# A minibinder on the strand edge of molybdenum cofactor guanylyltransferase

The starting design is a 63-residue minibinder that lays a short strand alongside a strand of its target, molybdenum cofactor guanylyltransferase from Alphaproteobacteria. Nothing here is measured in the lab: both the structures and the effect of each mutation are computed predictions.

Target sequence: MAVKAVQNFGPVRSGALVGVVLAGGEGRRMGPGVPKPLRKLGGRSMVAHVVQRLRPQVMDLVVVANDPAPAYRALGVAVIADPPDVQRAAKREGRRLGPLAGILAGMEWSLARHPHAGWILSVPADVPFLPPDLTVRLCGHMHVPEPDVLMIRHGRRREPALAVWSVKLVGALRKAVLEEGVRKVEEFANRHDVAELVWPAGGSAFLNVNTPADLRGAAARLKFL

Starting design: RIFGYTREEMKEILKDEEMLKATSVLLNELQKEYLGRKTRVIYEDPEDLVNGFEEFFRAVEER

The binder's Arg40 and Ile42 make backbone hydrogen bonds with the target's Val194, Glu196 and Val198. Their side chains reach across the surface, Arg40 to the target's Pro145 and Ile42 to its His141 and Leu197. Just beyond the strand, the binder's Glu44 pairs with Arg137 on a target helix, while Tyr43 and Asp48 rest against the target's Val198.

Each mutant is compared with the parent sequence, meaning the best design so far, and a mutation is carried forward only if it improves on that parent. All residues numbered above 100 belong to the target, and the rest to the binder.

## The loops flanking the binder strand

Arg37Glu reverses the charge of a binder loop residue that has no stable contact with the target. According to the prediction, it makes the binder no better or worse at holding the target. The glutamate finds no partner either, which probably explains why the charge matters so little.

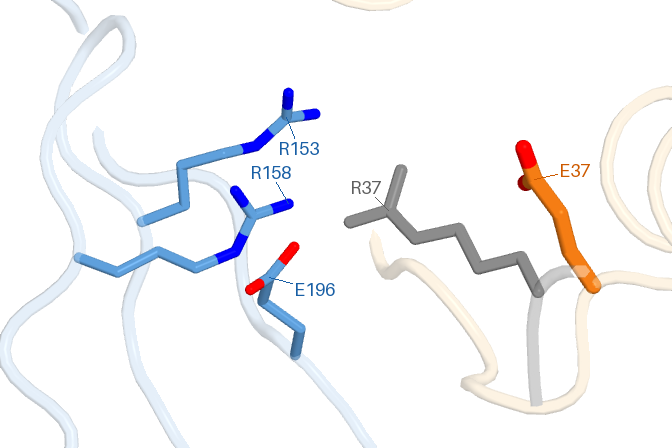
Arg37Glu, with the old side chain in gray, the new one in orange, and the target's Arg153, Arg158 and Glu196 in blue. Dashes in these pictures mark polar contacts in a single prediction; only those that persist from model to model count as bonds in the text.

Glu44Gln neutralizes the loop residue that forms a salt bridge with Arg137, hydrogen-bonds to His141 and lies against His141 and Leu197. The mutant is predicted to engage the target about as tightly as the parent sequence does. Glutamine keeps the packing and hydrogen-bonds to Arg137 and the Val198 backbone, while the binder's Arg40 gains a salt bridge with Asp193. The negative charge at position 44 appears dispensable.

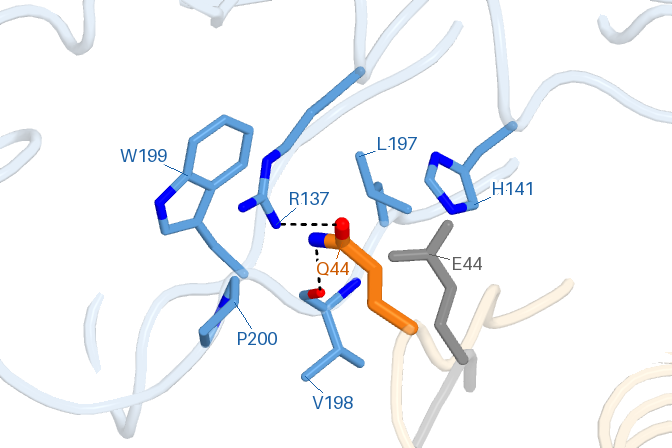
Glu44Gln beside the target's Arg137, His141, Leu197 and Val198.

Glu44Ile puts a branched hydrocarbon in place of the same glutamate, giving up its polar links to Arg137 and His141. Predicted binding is enhanced, and this mutant becomes the parent sequence. Isoleucine nestles among Arg137, His141, Leu197 and Pro200. Elsewhere, Ile42 reaches His143 and Arg40 pairs with Asp193. That salt bridge also appears with glutamine, to no benefit, so nonpolar packing is the likelier source of the gain.

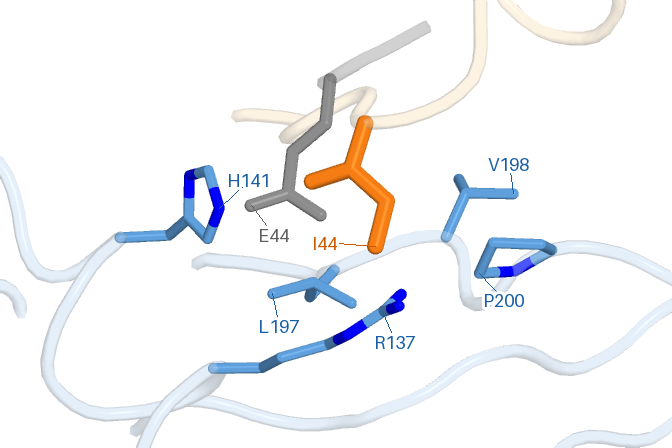
Glu44Ile among the target's Arg137, His141, Leu197 and Pro200.

At the other end of the strand, Thr39Ile changes a loop residue that rests on Val194 and Ala195. The prediction has the binder holding the target about as well as before. Isoleucine touches the same residues, and Ile44 loses its contact with Leu197. The threonine hydroxyl seems to contribute little.

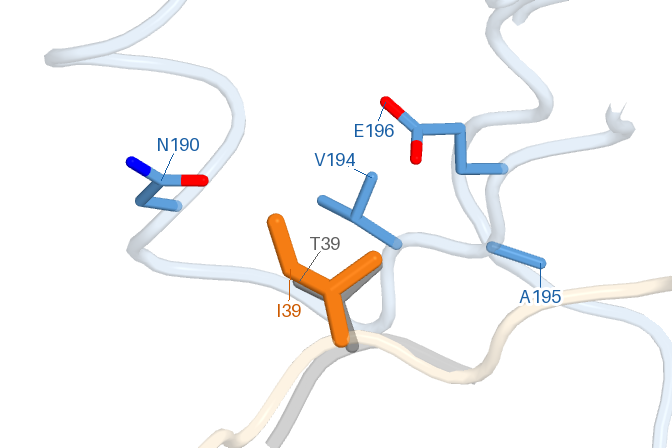
Thr39Ile near the target's Asn190, Val194, Ala195 and Glu196.

## The paired strand and the loop leading into it

Arg40Gln replaces the strand arginine that bridges to Asp193, hydrogen-bonds to the Pro145 backbone and lies over Ala195. This binder is expected to engage the target less tightly than the parent sequence does. Strand pairing and the Ala195 contact survive, but both polar side-chain links go, as does the contact between Ile42 and His143. Being shorter and uncharged, glutamine probably cannot tie the two target loops together as arginine does.

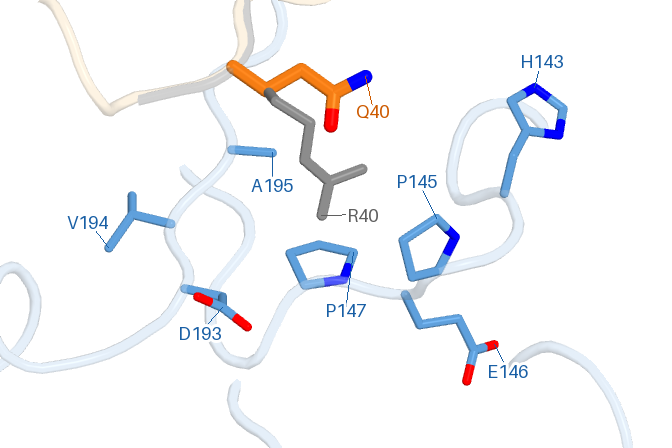
Arg40Gln with the target's Pro145, Asp193 and Ala195.

Lys38Glu reverses the charge of a loop residue that only grazes Val194. Computed binding is diminished. The glutamate makes no lasting contact, Arg40 loses its backbone bond to Val194, and Ile42 leaves His143. Repulsion from acidic target residues in the area might shift the strand, though the direct contacts do not establish a cause.

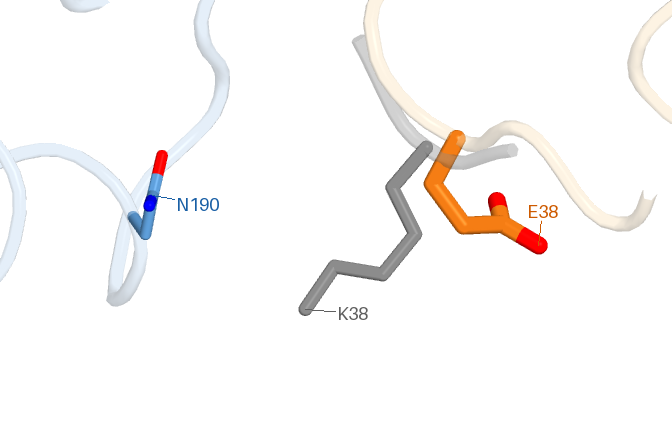
Lys38Glu near the target's Asn190.

Ile42Val trims a methyl group from the strand residue that sits against His141, His143 and Leu197. According to the prediction, this makes the binder worse at holding the target. Valine preserves the backbone bonds and still meets His141 and Leu197, but falls short of His143. The smaller side chain likely leaves the site underfilled.

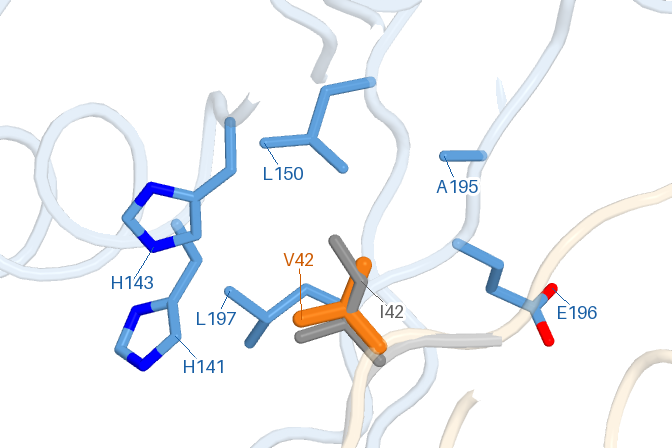
Ile42Val facing the target's His141, His143, Leu150 and Leu197.

Arg40Leu puts a branched, nonpolar side chain where arginine reaches Pro145 and Asp193. The modelled binder engages the target far less tightly than the parent sequence does. It cannot be placed reliably on the target, so there are no new contacts to read. Loss of the arginine's polar links is a plausible cause.

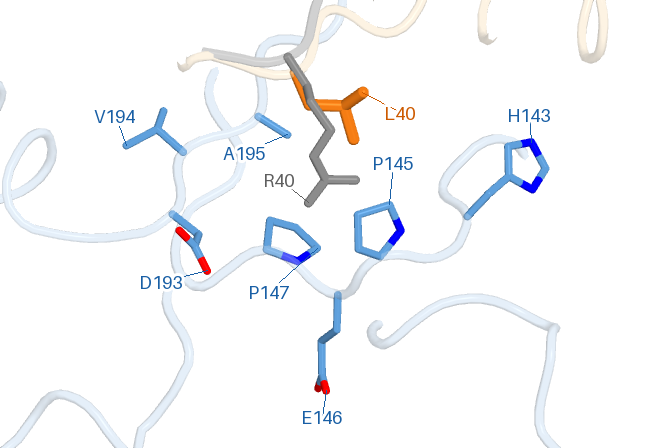
Arg40Leu with the target's Pro145, Glu146, Pro147 and Asp193.

Thr39Lys brings a positive charge to the loop position over Val194 and Ala195. Predicted binding is essentially unaffected. Lysine forms salt bridges with Glu186 and Glu196 and lies along Val194 and Glu196, but it also approaches the target's Arg158. That repulsion may offset the new pairs, or exposed salt bridges may simply be worth little here.

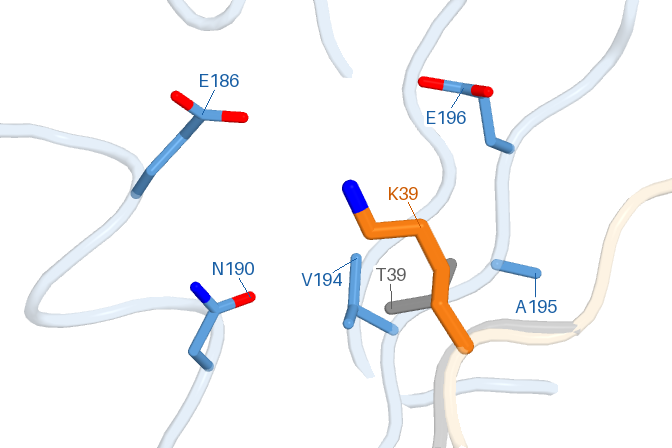
Thr39Lys near the target's Glu186, Val194 and Glu196.

Thr39Met offers the same Val194 and Ala195 patch a long, flexible, uncharged side chain. In the prediction, the binder is no better or worse at holding the target. Methionine keeps both contacts and extends to Glu196. With such different residues performing alike, position 39 looks peripheral.

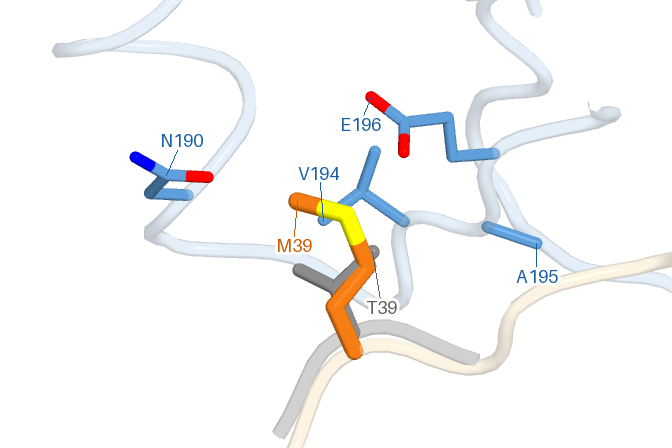
Thr39Met beside the target's Val194, Ala195 and Glu196.

Val41Tyr enlarges a strand residue that only brushes Arg153, Glu196 and Val198. The mutant is predicted to engage the target less tightly than the parent sequence does. Tyrosine settles onto Glu196 and Val198, and Thr39 also meets Glu196, but Ile42 loses His143. Bulk on this face of the strand may disturb more valuable packing on the opposite face.

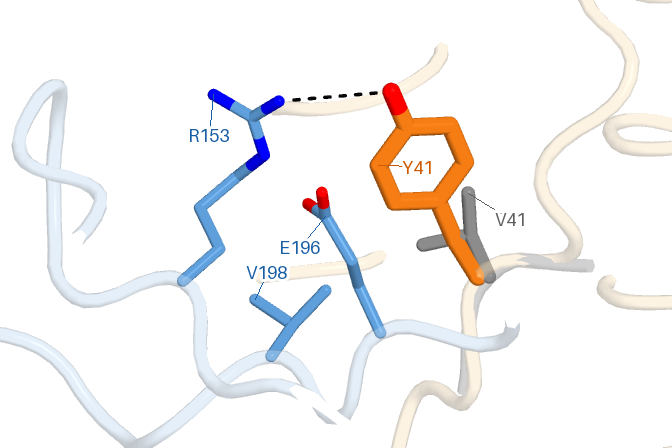
Val41Tyr with the target's Arg153, Glu196 and Val198.

Arg40Met retains much of arginine's length without the charged tip that binds Pro145 and Asp193. Modelled binding is greatly diminished. The backbone bonds and Ala195 contact remain, but the side-chain links are gone and Ile42 again parts from His143. Both nonpolar replacements cost more than glutamine, suggesting that this site needs polarity as well as reach.

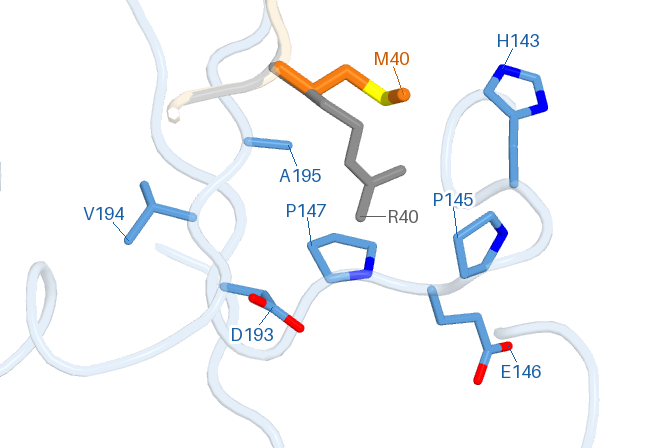
Arg40Met near the target's His143, Pro145, Asp193 and Ala195.

Ile42Phe introduces an aromatic ring where isoleucine meets His141, His143 and Leu197. According to the prediction, it makes the binder far better at holding the target, and it joins Glu44Ile in the parent sequence. The ring keeps those contacts and adds Met142, Pro147, Leu150 and Ala195, while Ile44 gains Trp199. The start of the strand loosens: Thr39 leaves Val194, and Arg40 loses its Ala195 contact and its backbone bond to Val194. Filling this largely hydrophobic pocket apparently outweighs those losses, consistent with the penalty for shrinking to valine.

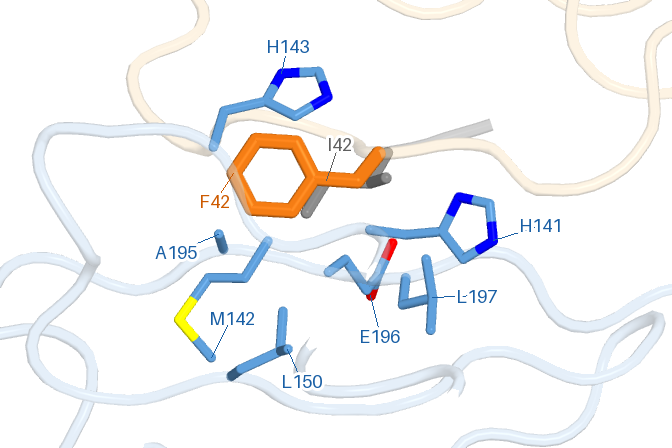
Ile42Phe among the target's His141, Met142, His143, Leu150, Ala195 and Leu197.

## The binder's periphery

Thr6Ser removes a methyl group from a loop residue near the binder's amino terminus, which has no persistent contact with the target. This binder is expected to engage the target as tightly as the parent sequence does. Serine also stays out of the interface, so presumably there is little for it to change.

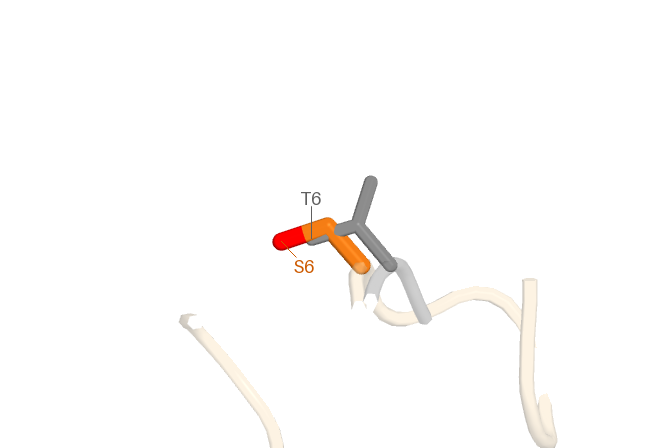
Thr6Ser, with no target residue close enough to be drawn.

Asp48Pro alters a residue in the binder's third helix that leans on Val198. Predicted binding is sharply diminished. Proline still touches Val198, so the contacts do not explain the drop. Because proline restricts the backbone and lacks an amide hydrogen, it may distort the helix or the loop leading into it.

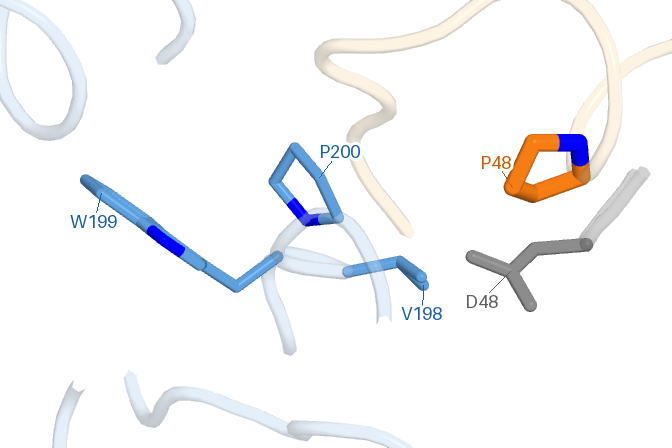
Asp48Pro beside the target's Val198, Trp199 and Pro200.

## The target surface around His141 and Leu197

Ile44Thr puts a smaller, hydroxyl-bearing side chain where isoleucine contacts Arg137, His141, Leu197, Trp199 and Pro200. The prediction makes this binder far worse at holding the target. Threonine retains only His141 and Leu197. It branches as isoleucine does, so the likely shortfall is in reach and nonpolar surface.

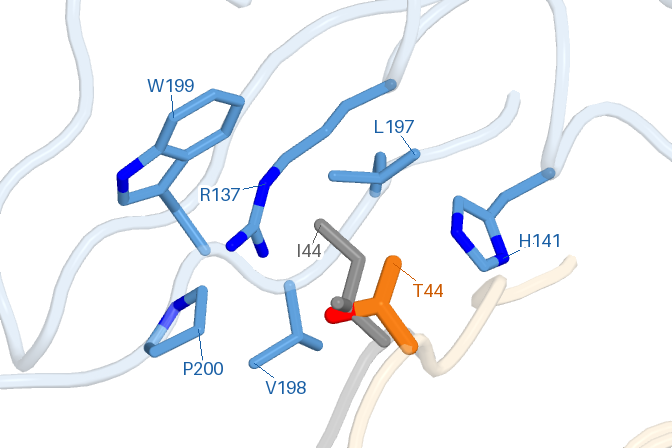
Ile44Thr with the target's Arg137, His141, Leu197, Trp199 and Pro200.

Tyr43Leu changes a loop residue that lies on Val198 and, in the current parent, hydrogen-bonds through its backbone to His141. The mutant is computed to engage the target far less tightly than the parent sequence does. Leucine still meets Val198, but the hydrogen bond disappears, Phe42 loses Met142 and Leu197, and the binder's Lys21 comes away from His143. The tyrosine probably helps hold this segment in the position that seats Phe42.

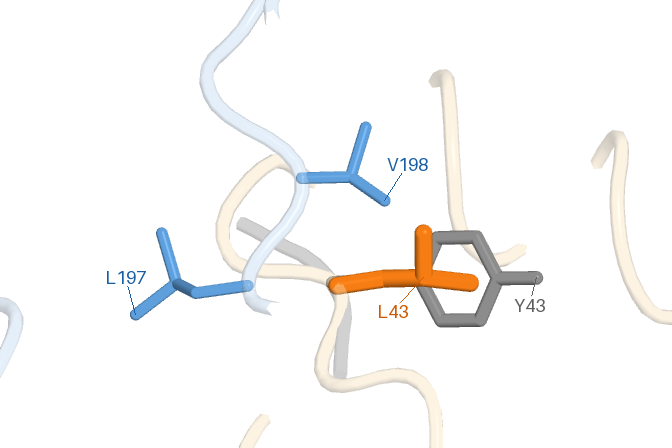
Tyr43Leu next to the target's Leu197 and Val198.

Phe42Pro replaces the residue that fills the pocket between His141 and Leu197 and pairs its backbone with Glu196 and Val198. Predicted binding is severely diminished, and no dependable arrangement of the complex emerges. Proline lacks both the aromatic ring and the amide hydrogen used in strand pairing, so it likely undermines packing and backbone recognition together.

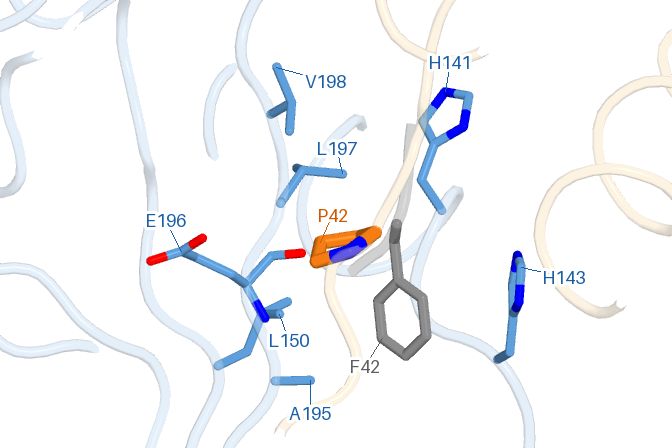
Phe42Pro laid onto the parent's pose, with the target's His141, His143, Glu196, Leu197 and Val198.

## The interface as a whole

The best design carries Glu44Ile and Ile42Phe. It is predicted to bind far better than the starting design, and its interface is modelled with confidence.

Final design: RIFGYTREEMKEILKDEEMLKATSVLLNELQKEYLGRKTRVFYIDPEDLVNGFEEFFRAVEER

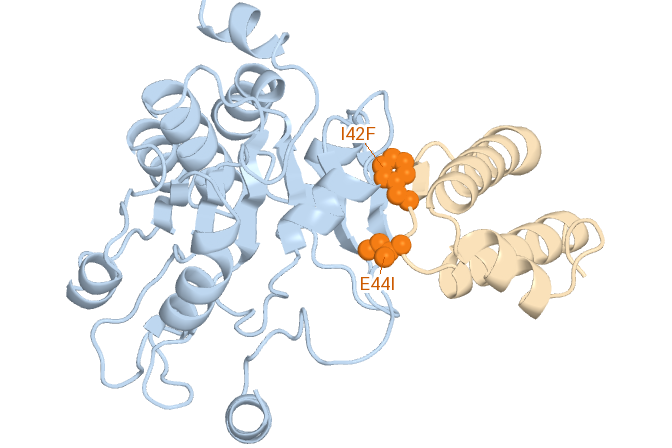
The final complex, with the target in pale blue, the binder in pale orange, and the changed side chains, Phe42 and Ile44, as orange spheres.

The predictions favor a binder strand paired with the target's backbone at Glu196 and Val198, with positions 40, 42, 43 and 44 carrying the interface. Position 40 does best with arginine, whose long, charged side chain reaches Pro145 and Asp193. Position 42 prefers a large aromatic residue for the pocket lined by His141, His143, Leu150 and Leu197. Tyrosine at 43 appears to support that fit, and position 44 favors a hydrophobic side chain such as isoleucine, even over a salt bridge to Arg137.

Binder positions 6, 37 and 39 tolerate the substitutions tried, with no predicted gain. The changes to avoid are an acidic residue at 38, an uncharged and especially a nonpolar residue at 40, tyrosine's bulk at 41, smaller side chains at 42, 43 or 44, and proline at 42 or 48.